Interviewer: What surface of the target does this antibody Fv cover?

Designer: The target is a DUF1016 family protein from Chloroflexota. The Fv lies over a loop rich in charged residues, neighbouring strands and part of a helix.

Interviewer: Here are the sequences.

Target: MVPQIKKRSVGIRYRTEAGEIDILCLDSDNNFVVIELKRNKAPDKVVAQTDRYIAWVKENLAQPNQQVRGLIIAKSLDNHLAYTLSQRQNIAFWAYSWHLRFDKNIVQSELVKSTAADVNSEDTTNTK

Starting Fv: VH: EVQLLESGGGLVQPGGSLRLSCAASGFIFRLFAMSWVRQAPGKGLEWVSAIRPAKGNTYYADSVKGRFTISRDNSKNTLYLQMNSLRAEDTAVYYCAKALGSGGVFEFWGQGTLVTVSS VL: DIQMTQSPSSLSASVGDRVTITCRASQSVSKYLNWYQQKPGKAPKLLIYAADNLESGVPSRFSGSGSGTDFTLTISSLQPEDFATYYCQQDESTPYTFGQGTKVEIK

Backbone model:
Amino acid sequence: MVPQIKKRSVGIRYRTEAGEIDILCLDSDNNFVVIELKRNKAPDKVVAQTDRYIAWVKENLAQPNQQVRGLIIAKSLDNHLAYTLSQRQNIAFWAYSWHLRFDKNIVQSELVKSTAADVNSEDTTNTK
Amino acid sequence: EVQLLESGGGLVQPGGSLRLSCAASGFIFRLFAMSWVRQAPGKGLEWVSAIRPAKGNTYYADSVKGRFTISRDNSKNTLYLQMNSLRAEDTAVYYCAKALGSGGVFEFWGQGTLVTVSS
Amino acid sequence: DIQMTQSPSSLSASVGDRVTITCRASQSVSKYLNWYQQKPGKAPKLLIYAADNLESGVPSRFSGSGSGTDFTLTISSLQPEDFATYYCQQDESTPYTFGQGTKVEIK
Repeated sequence: MVPQIKKRSVGIRYRTEAGEIDILCLDSDNNFVVIELKRNKAPDKVVAQTDRYIAWVKENLAQPNQQVRGLIIAKSLDNHLAYTLSQRQNIAFWAYSWHLRFDKNIVQSELVKSTAADVNSEDTTNTK
Repeated sequence: EVQLLESGGGLVQPGGSLRLSCAASGFIFRLFAMSWVRQAPGKGLEWVSAIRPAKGNTYYADSVKGRFTISRDNSKNTLYLQMNSLRAEDTAVYYCAKALGSGGVFEFWGQGTLVTVSS
Repeated sequence: DIQMTQSPSSLSASVGDRVTITCRASQSVSKYLNWYQQKPGKAPKLLIYAADNLESGVPSRFSGSGSGTDFTLTISSLQPEDFATYYCQQDESTPYTFGQGTKVEIK
């Protein structure tokens, strides 16, 4: 199960000595979600970056009853990163997309977040 | 909607003590570093002390080390500064500041509380 | 301790002018340099953090640049509400230290 991320984020651009976390949130089960946003294809080092932040949050913010997981949001995920993430139960990937709809006289574009990436959505999301 | 409200300032004689409080709201208090920053009349800004989230490690400017103690009560969303052995040079407006995270980027500031140390 | 030196200490300018304030650190602070604006009787307000990141709600005429020891705050077209004192501050390490301030006044 994927607990819904609470709409209240903990912090946007949360500064730490391990780096800047793009979005730090609490989910509906009061567990931390470290979110890394990338405009395009997820870069190779994004998993290591996310791991550093997960470790920092575990050490510095999480109480004993709180879990910390990662979420990478990007336009796409290549096969090498898909393999890397397939071994990770604590980091999920969500692809975002937009679609273009042509009407007779109008072209519309919408940015739509798509479903979580196949590689980790089941591995990182458990029912409480 | 972050709000920081300092209190506890006033007039005190040299060698005296005061405790400043800062009531915080609009954010999850325990997750952010907090600082005290002071400004003597007509002078610039001087960082005084910081306290980290969670473990609560504390840090002090050399000018106040040993005399001032920063603390926080996460259950009351309140930051404190215990000031002992006050000196004339401690006269300043004392600001409570919320960091952007765990460091020293002071994103939000209170209105300040005046401490005057005079005979 | 890391000393922060601002230049100039004060300046006079007209509405519409481009204003540049510099800040020099006594040793490298990487990009851990922040800028604040303060008006008389008011608390400081964060403008820029990490050398060049604009805080939410701050007008785009404000910009920052630099890394290491030399940093610049620029106001591209000065507005009436920009007459204030500006402070740089490093948060690379404690003690977090401020520059002495730069007062921007009406010419």

How should we read the residue names and results?

Designer: H: and L: mark the binder's heavy and light chains, and unprefixed residues are the target's. Numbering is sequential along each chain, with no antibody scheme. Every structure is computed, and every effect rests on a prediction of the interface, not a measurement. Each trial is compared with the working design, the best so far.

Interviewer: How does H:V105T change affinity for the target?

Designer: It probably leaves it about unchanged, the prediction says. H:Val105 in CDR-H3 only grazes Arg15, and so does the similarly sized threonine. A salt bridge appears between L:Asp91 and Arg15, but brings no clear benefit, so the swap is not kept.

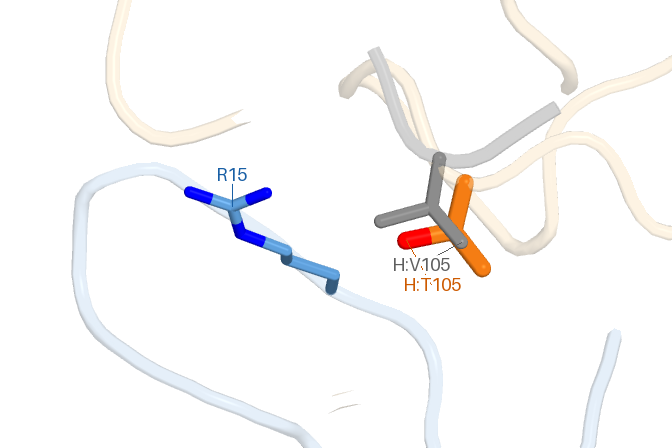
H:V105T beside target Arg15, with the old side chain gray, the new one orange and the target residue blue. Each close-up shows one of several predicted models, with close polar atoms joined by dashes; the description keeps to bonds found in a majority of the models.

Interviewer: With H:F32V, H:P53L and H:L100D together, is binding tightened or loosened?

Designer: Greatly loosened, by the look of the prediction. Originally H:Phe32 in CDR-H1 rests against Val10 and Tyr14, H:Pro53 in CDR-H2 against Leu61, and H:Leu100 in CDR-H3 against Arg15. The variant cannot be placed reliably, so its contacts are unknown and no single swap can be blamed. All are dropped.

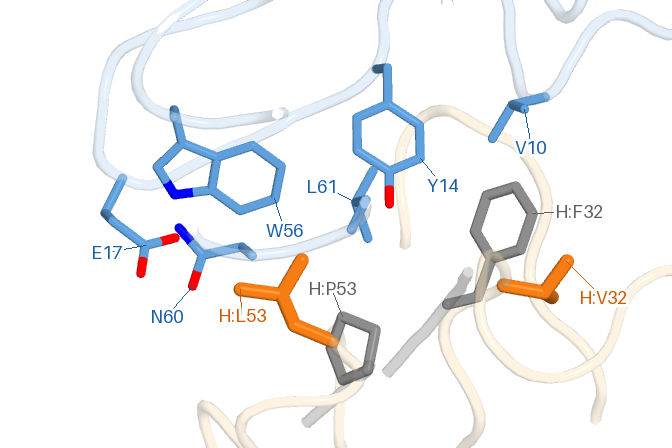
H:P53L and H:F32V with target Val10, Tyr14, Trp56 and Leu61.

Interviewer: What happens to binding if we go with H:L31I?

Designer: Predicted binding gets weaker. H:Leu31 in CDR-H1 nestles against the target's Val10, Phe32 and Leu61, while its backbone hydrogen-bonds to Tyr14. Isoleucine keeps that bond but packs only against Leu61, and the salt bridge from H:Lys55 to Glu59 also goes. Branching closer to the backbone probably fits this hydrophobic patch less well. Leucine stays.

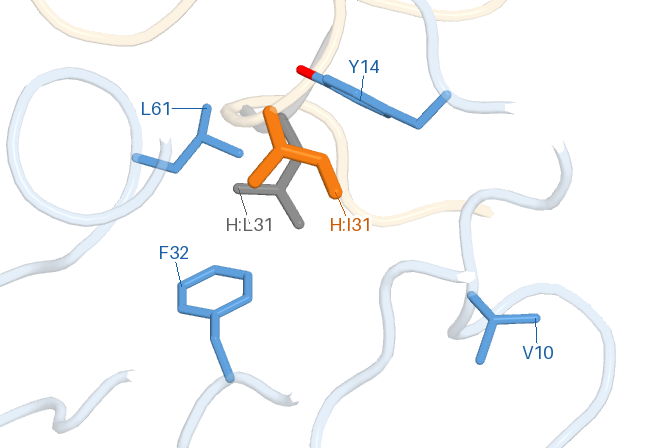
H:L31I with target Val10, Tyr14, Phe32 and Leu61.

Interviewer: Is the interaction likely to be reinforced by H:P53T?

Designer: No, it is predicted to be undermined. H:Pro53 lies against Leu61, and with threonine no dependable arrangement of the complex emerges. The proline ring may both supply a nonpolar contact and hold CDR-H2 in shape, which a more flexible, polar residue would do poorly. Proline stays.

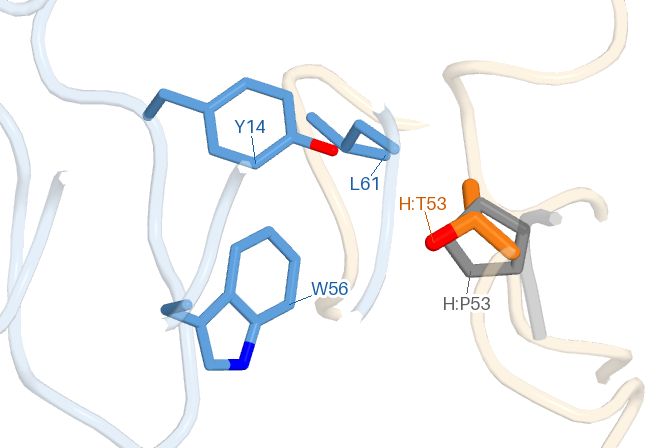
H:P53T with target Tyr14, Trp56 and Leu61.

Interviewer: How do H:A54W, L:Y32F and L:D91S together change affinity?

Designer: They are expected to lower it sharply. Beforehand, H:Ala54 in CDR-H2 just brushes Asn60 and Leu61, L:Tyr32 in CDR-L1 leans on Arg15, and L:Asp91 in CDR-L3 has no consistent contact. The new complex is too uncertain to read. Tryptophan might crowd the helix, but the light-chain swaps could matter as much. None is kept.

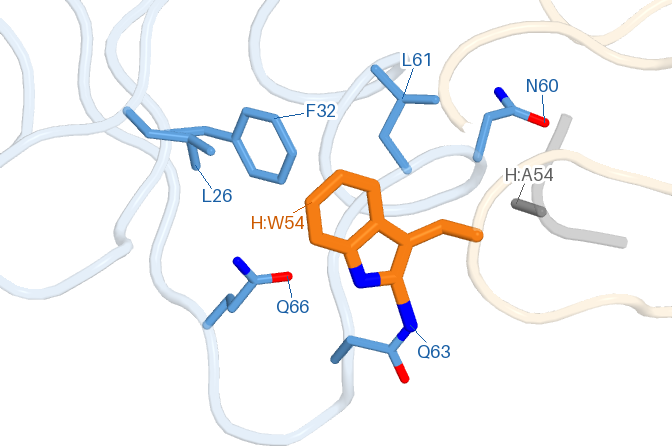
H:A54W with target Leu26, Phe32, Asn60 and Leu61.

Interviewer: With H:G103I, is binding tightened or loosened?

Designer: Tightened, as modelled. H:Gly103 in CDR-H3 has no side chain and hardly reaches Arg15, whereas isoleucine lies along Arg15, Thr16 and Glu17. Arg15 also trades its packing against L:Tyr32 for packing against the framework residue L:Tyr49. Even charged residues have nonpolar carbons, and covering them plausibly explains the gain. H:G103I enters the working design.

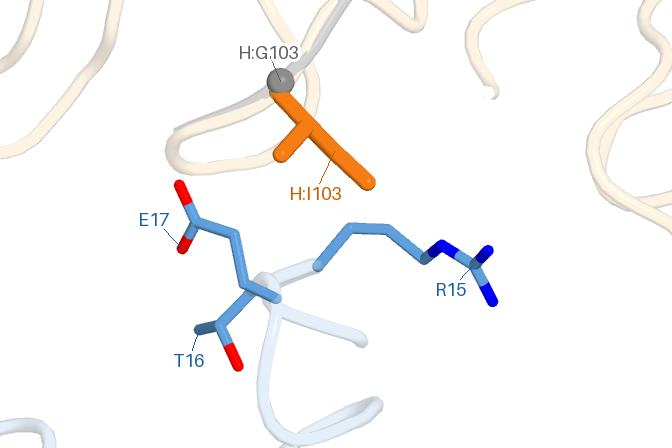
H:G103I with target Arg15, Thr16 and Glu17.

Interviewer: What happens if we go with H:L100Q?

Designer: Computed binding gets much weaker. H:Leu100 packs against Arg15, and with glutamine the Fv has no trustworthy placement. My inference is that this spot needs hydrocarbon against the arginine, and glutamine puts a polar amide where that surface should be. The swap is discarded.

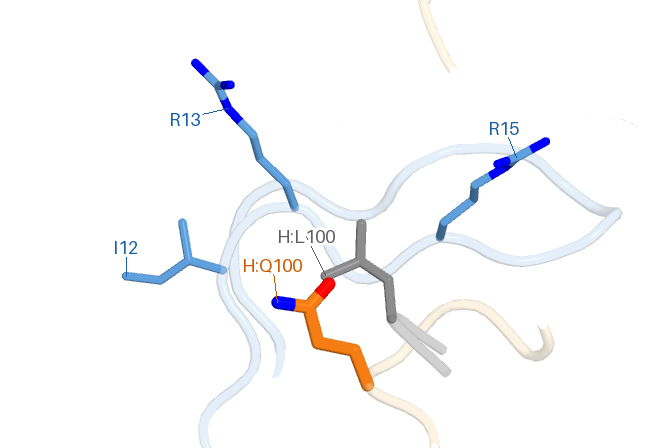
H:L100Q with target Ile12, Arg13 and Arg15.

Interviewer: Is the interaction likely to be reinforced by H:L31Y?

Designer: No, the prediction has it badly undermined. In the working design, H:Leu31 touches the target's Phe32 and Leu61 and makes its backbone bond to Tyr14. The tyrosine complex is too doubtful to give contacts, but a large ring with a hydroxyl may not fit where leucine does. Leucine remains.

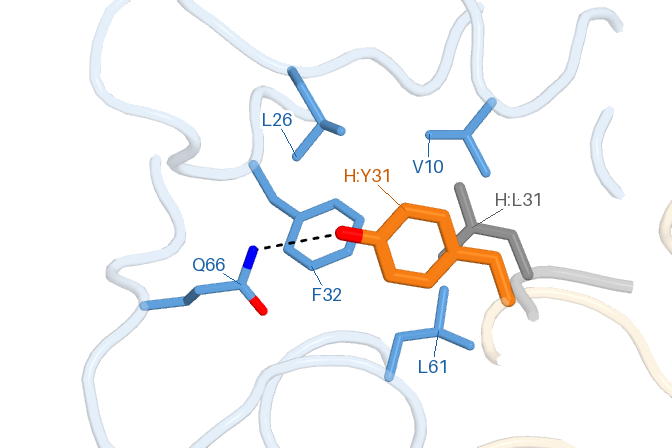
H:L31Y with target Val10, Leu26, Phe32 and Leu61.

Interviewer: How does L:L54I change affinity?

Designer: Predicted affinity stays about the same. L:Leu54 in CDR-L2 only skims Arg13, and isoleucine makes no lasting contact. There seems to be little at stake in exchanging these isomers at the rim, and the working design stands.

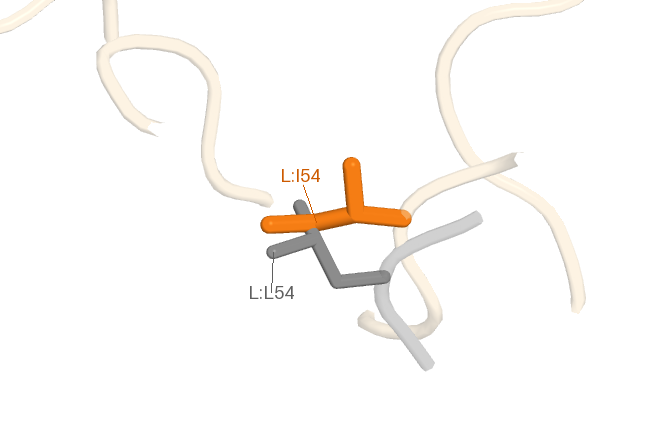
L:L54I, with no target residue close enough to be drawn.

Interviewer: With H:L31Q, H:F32L and L:A50S, is binding tightened or loosened?

Designer: Loosened, going by the prediction. H:Gln31 keeps the backbone bond and meets the target's Val10 and Phe32, but loses Leu61. H:Leu32 still touches Tyr14. In CDR-L2, L:Ser50 hydrogen-bonds to Arg15, which alanine scarcely reached.

Elsewhere, H:Ile28 gains packing with Val10 and H:Ser102 with Tyr14, while Arg15 shifts from L:Tyr49 back to L:Tyr32. H:Ser102 also loses its hydrogen bond to Glu17. The losses may outweigh the gains, but such mixed changes don't settle the cause. The set is dropped.

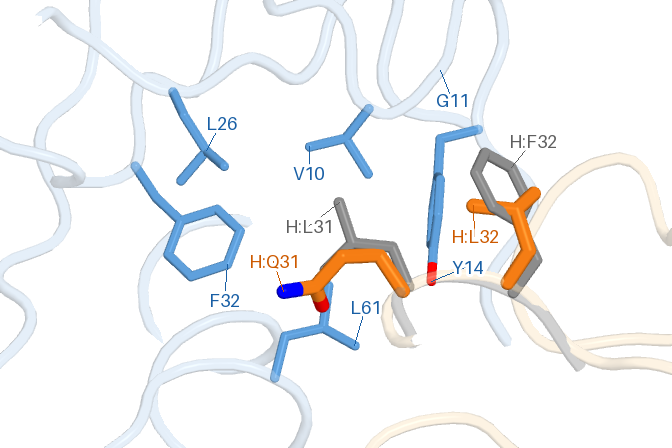
H:L31Q and H:F32L with target Val10, Tyr14, Phe32 and Leu61.

Interviewer: What happens if we go with H:V105T on the current working design?

Designer: Predicted binding improves. Where valine hardly meets Arg15, threonine now packs against it and hydrogen-bonds to it, and the salt bridge from L:Asp91 to Arg15 appears again. That bridge also formed in the first trial without benefit, so the direct contact is the likelier explanation. The backgrounds differ only by H:Ile103, which may hold Arg15 within reach of the hydroxyl. This time H:V105T is kept.

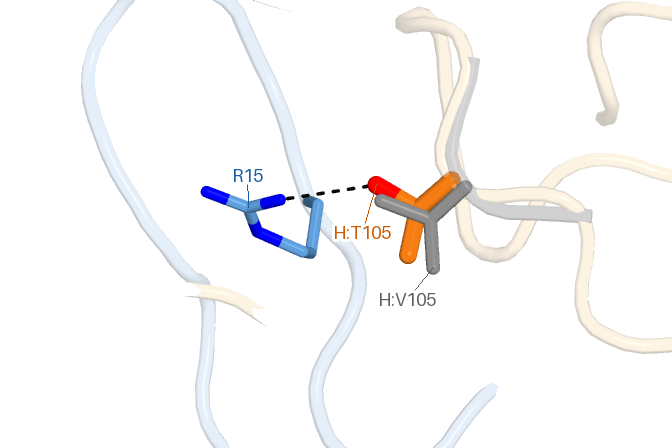
H:V105T beside target Arg15.

Interviewer: Is the interaction likely to be reinforced by H:I28E, H:L100T and L:L54A?

Designer: No, it is expected to be severely undermined. H:Ile28 in CDR-H1 lightly touches Ser9, Val10 and Leu26, L:Leu54 grazes Arg13, and H:Leu100 sits against Arg15. No reliable complex comes out afterward. A short polar residue at H:100 is a reasonable suspect, as is a charge near the hydrophobic patch, but this trial cannot separate them. None carries forward.

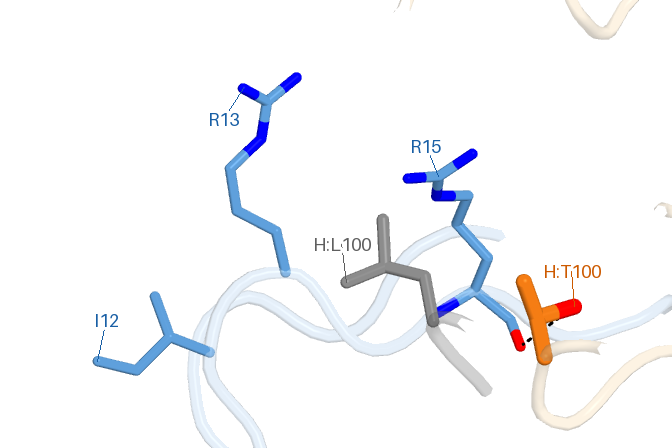
H:L100T with target Ile12, Arg13 and Arg15.

Interviewer: How does H:L100K change affinity?

Designer: It probably changes little, as computed. Lysine preserves leucine's packing against Arg15 and also reaches Arg13, while H:Lys55 gains a hydrogen bond to the Glu59 backbone. Unlike glutamine, lysine may offer enough hydrocarbon before its polar tip to stand in for leucine. With no clear gain, the working design keeps H:Leu100.

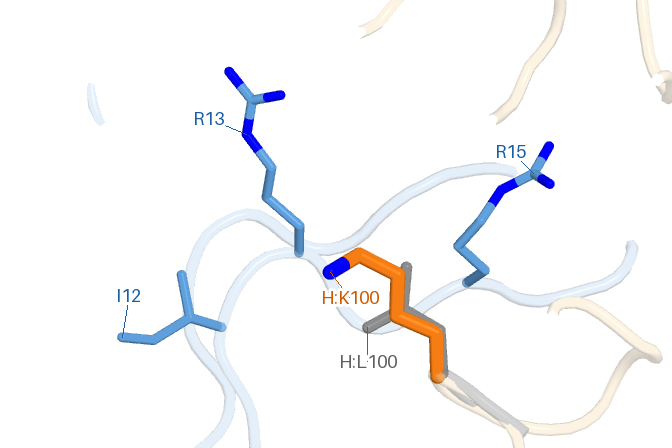
H:L100K with target Ile12, Arg13 and Arg15.

Interviewer: With H:R52K, H:L100K and L:Y32R, is binding tightened or loosened?

Designer: Tightened, according to the prediction. In CDR-H2, H:Lys52 retains arginine's salt bridge to Glu17 but not its hydrogen bond to Asn60. H:Lys100 packs against Arg15 as leucine did. L:Arg32 hydrogen-bonds to the Glu17 backbone, where tyrosine only brushed the loop, though it also brings positive charge close to Arg15. L:Tyr49 stops packing against Arg13.

The new backbone bond may help, but the contacts don't fully explain the gain, and no swap can take sole credit. All three are kept.

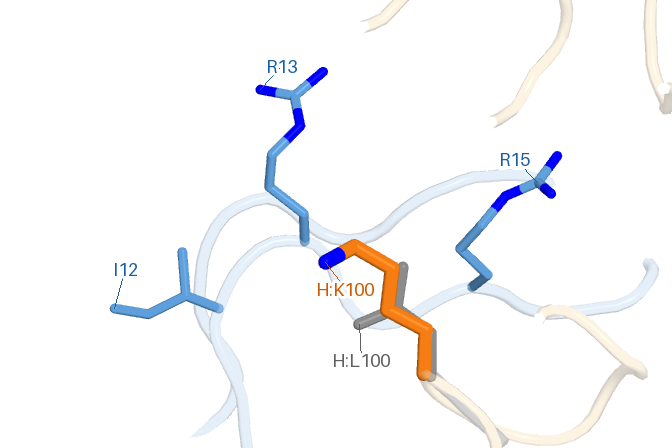
H:L100K near target Ile12, Arg13 and Arg15.

Interviewer: Which design comes out best overall?

Designer: The one carrying H:R52K, H:L100K, H:G103I, H:V105T and L:Y32R. Its predicted binding is far better than the starting Fv's, although confidence in the modelled interface is only moderate.

Final Fv: VH: EVQLLESGGGLVQPGGSLRLSCAASGFIFRLFAMSWVRQAPGKGLEWVSAIKPAKGNTYYADSVKGRFTISRDNSKNTLYLQMNSLRAEDTAVYYCAKAKGSIGTFEFWGQGTLVTVSS VL: DIQMTQSPSSLSASVGDRVTITCRASQSVSKRLNWYQQKPGKAPKLLIYAADNLESGVPSRFSGSGSGTDFTLTISSLQPEDFATYYCQQDESTPYTFGQGTKVEIK

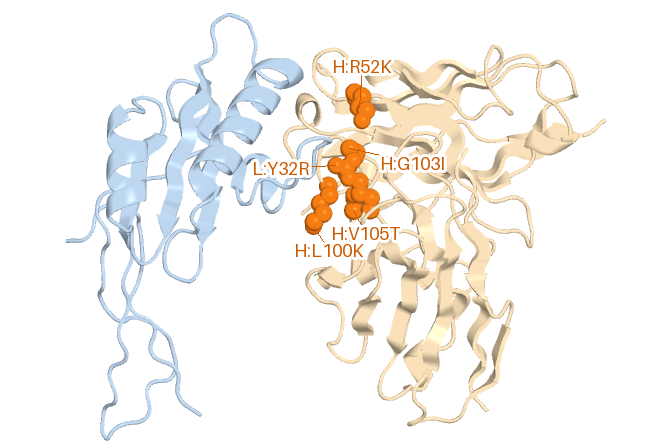
The whole final complex, with the target pale blue, the binder pale orange and the side chains that differ from the start as orange spheres.

Interviewer: So what does this target want from a binder?

Designer: The predictions favor a CDR-H3 that closely covers the loop from Arg15 to Glu17. H:Ser102 hydrogen-bonds to the Arg15 backbone and to Glu17, and rests against Trp56. A hydrophobic isoleucine helps at H:103, and with it in place, so does threonine's hydroxyl at H:105. H:100 accepts leucine or lysine, apparently for their stretch of hydrocarbon.

They also favor nonpolar cover for the target's Val10, Tyr14, Phe32 and Leu61, supplied by H:Ile28, H:Leu31, H:Phe32 and H:Pro53. Around these, H:Lys52 pairs with Glu17, H:Lys55 with Glu59 and L:Asp91 with Arg15, while L:Tyr49 hydrogen-bonds to Arg13 and L:Arg32 to the Glu17 backbone. None of these polar positions is tested alone.

The predictions argue against isoleucine or tyrosine at H:31, threonine at H:53 and glutamine at H:100. Those spots appear to need nonpolar surface of a fitting shape.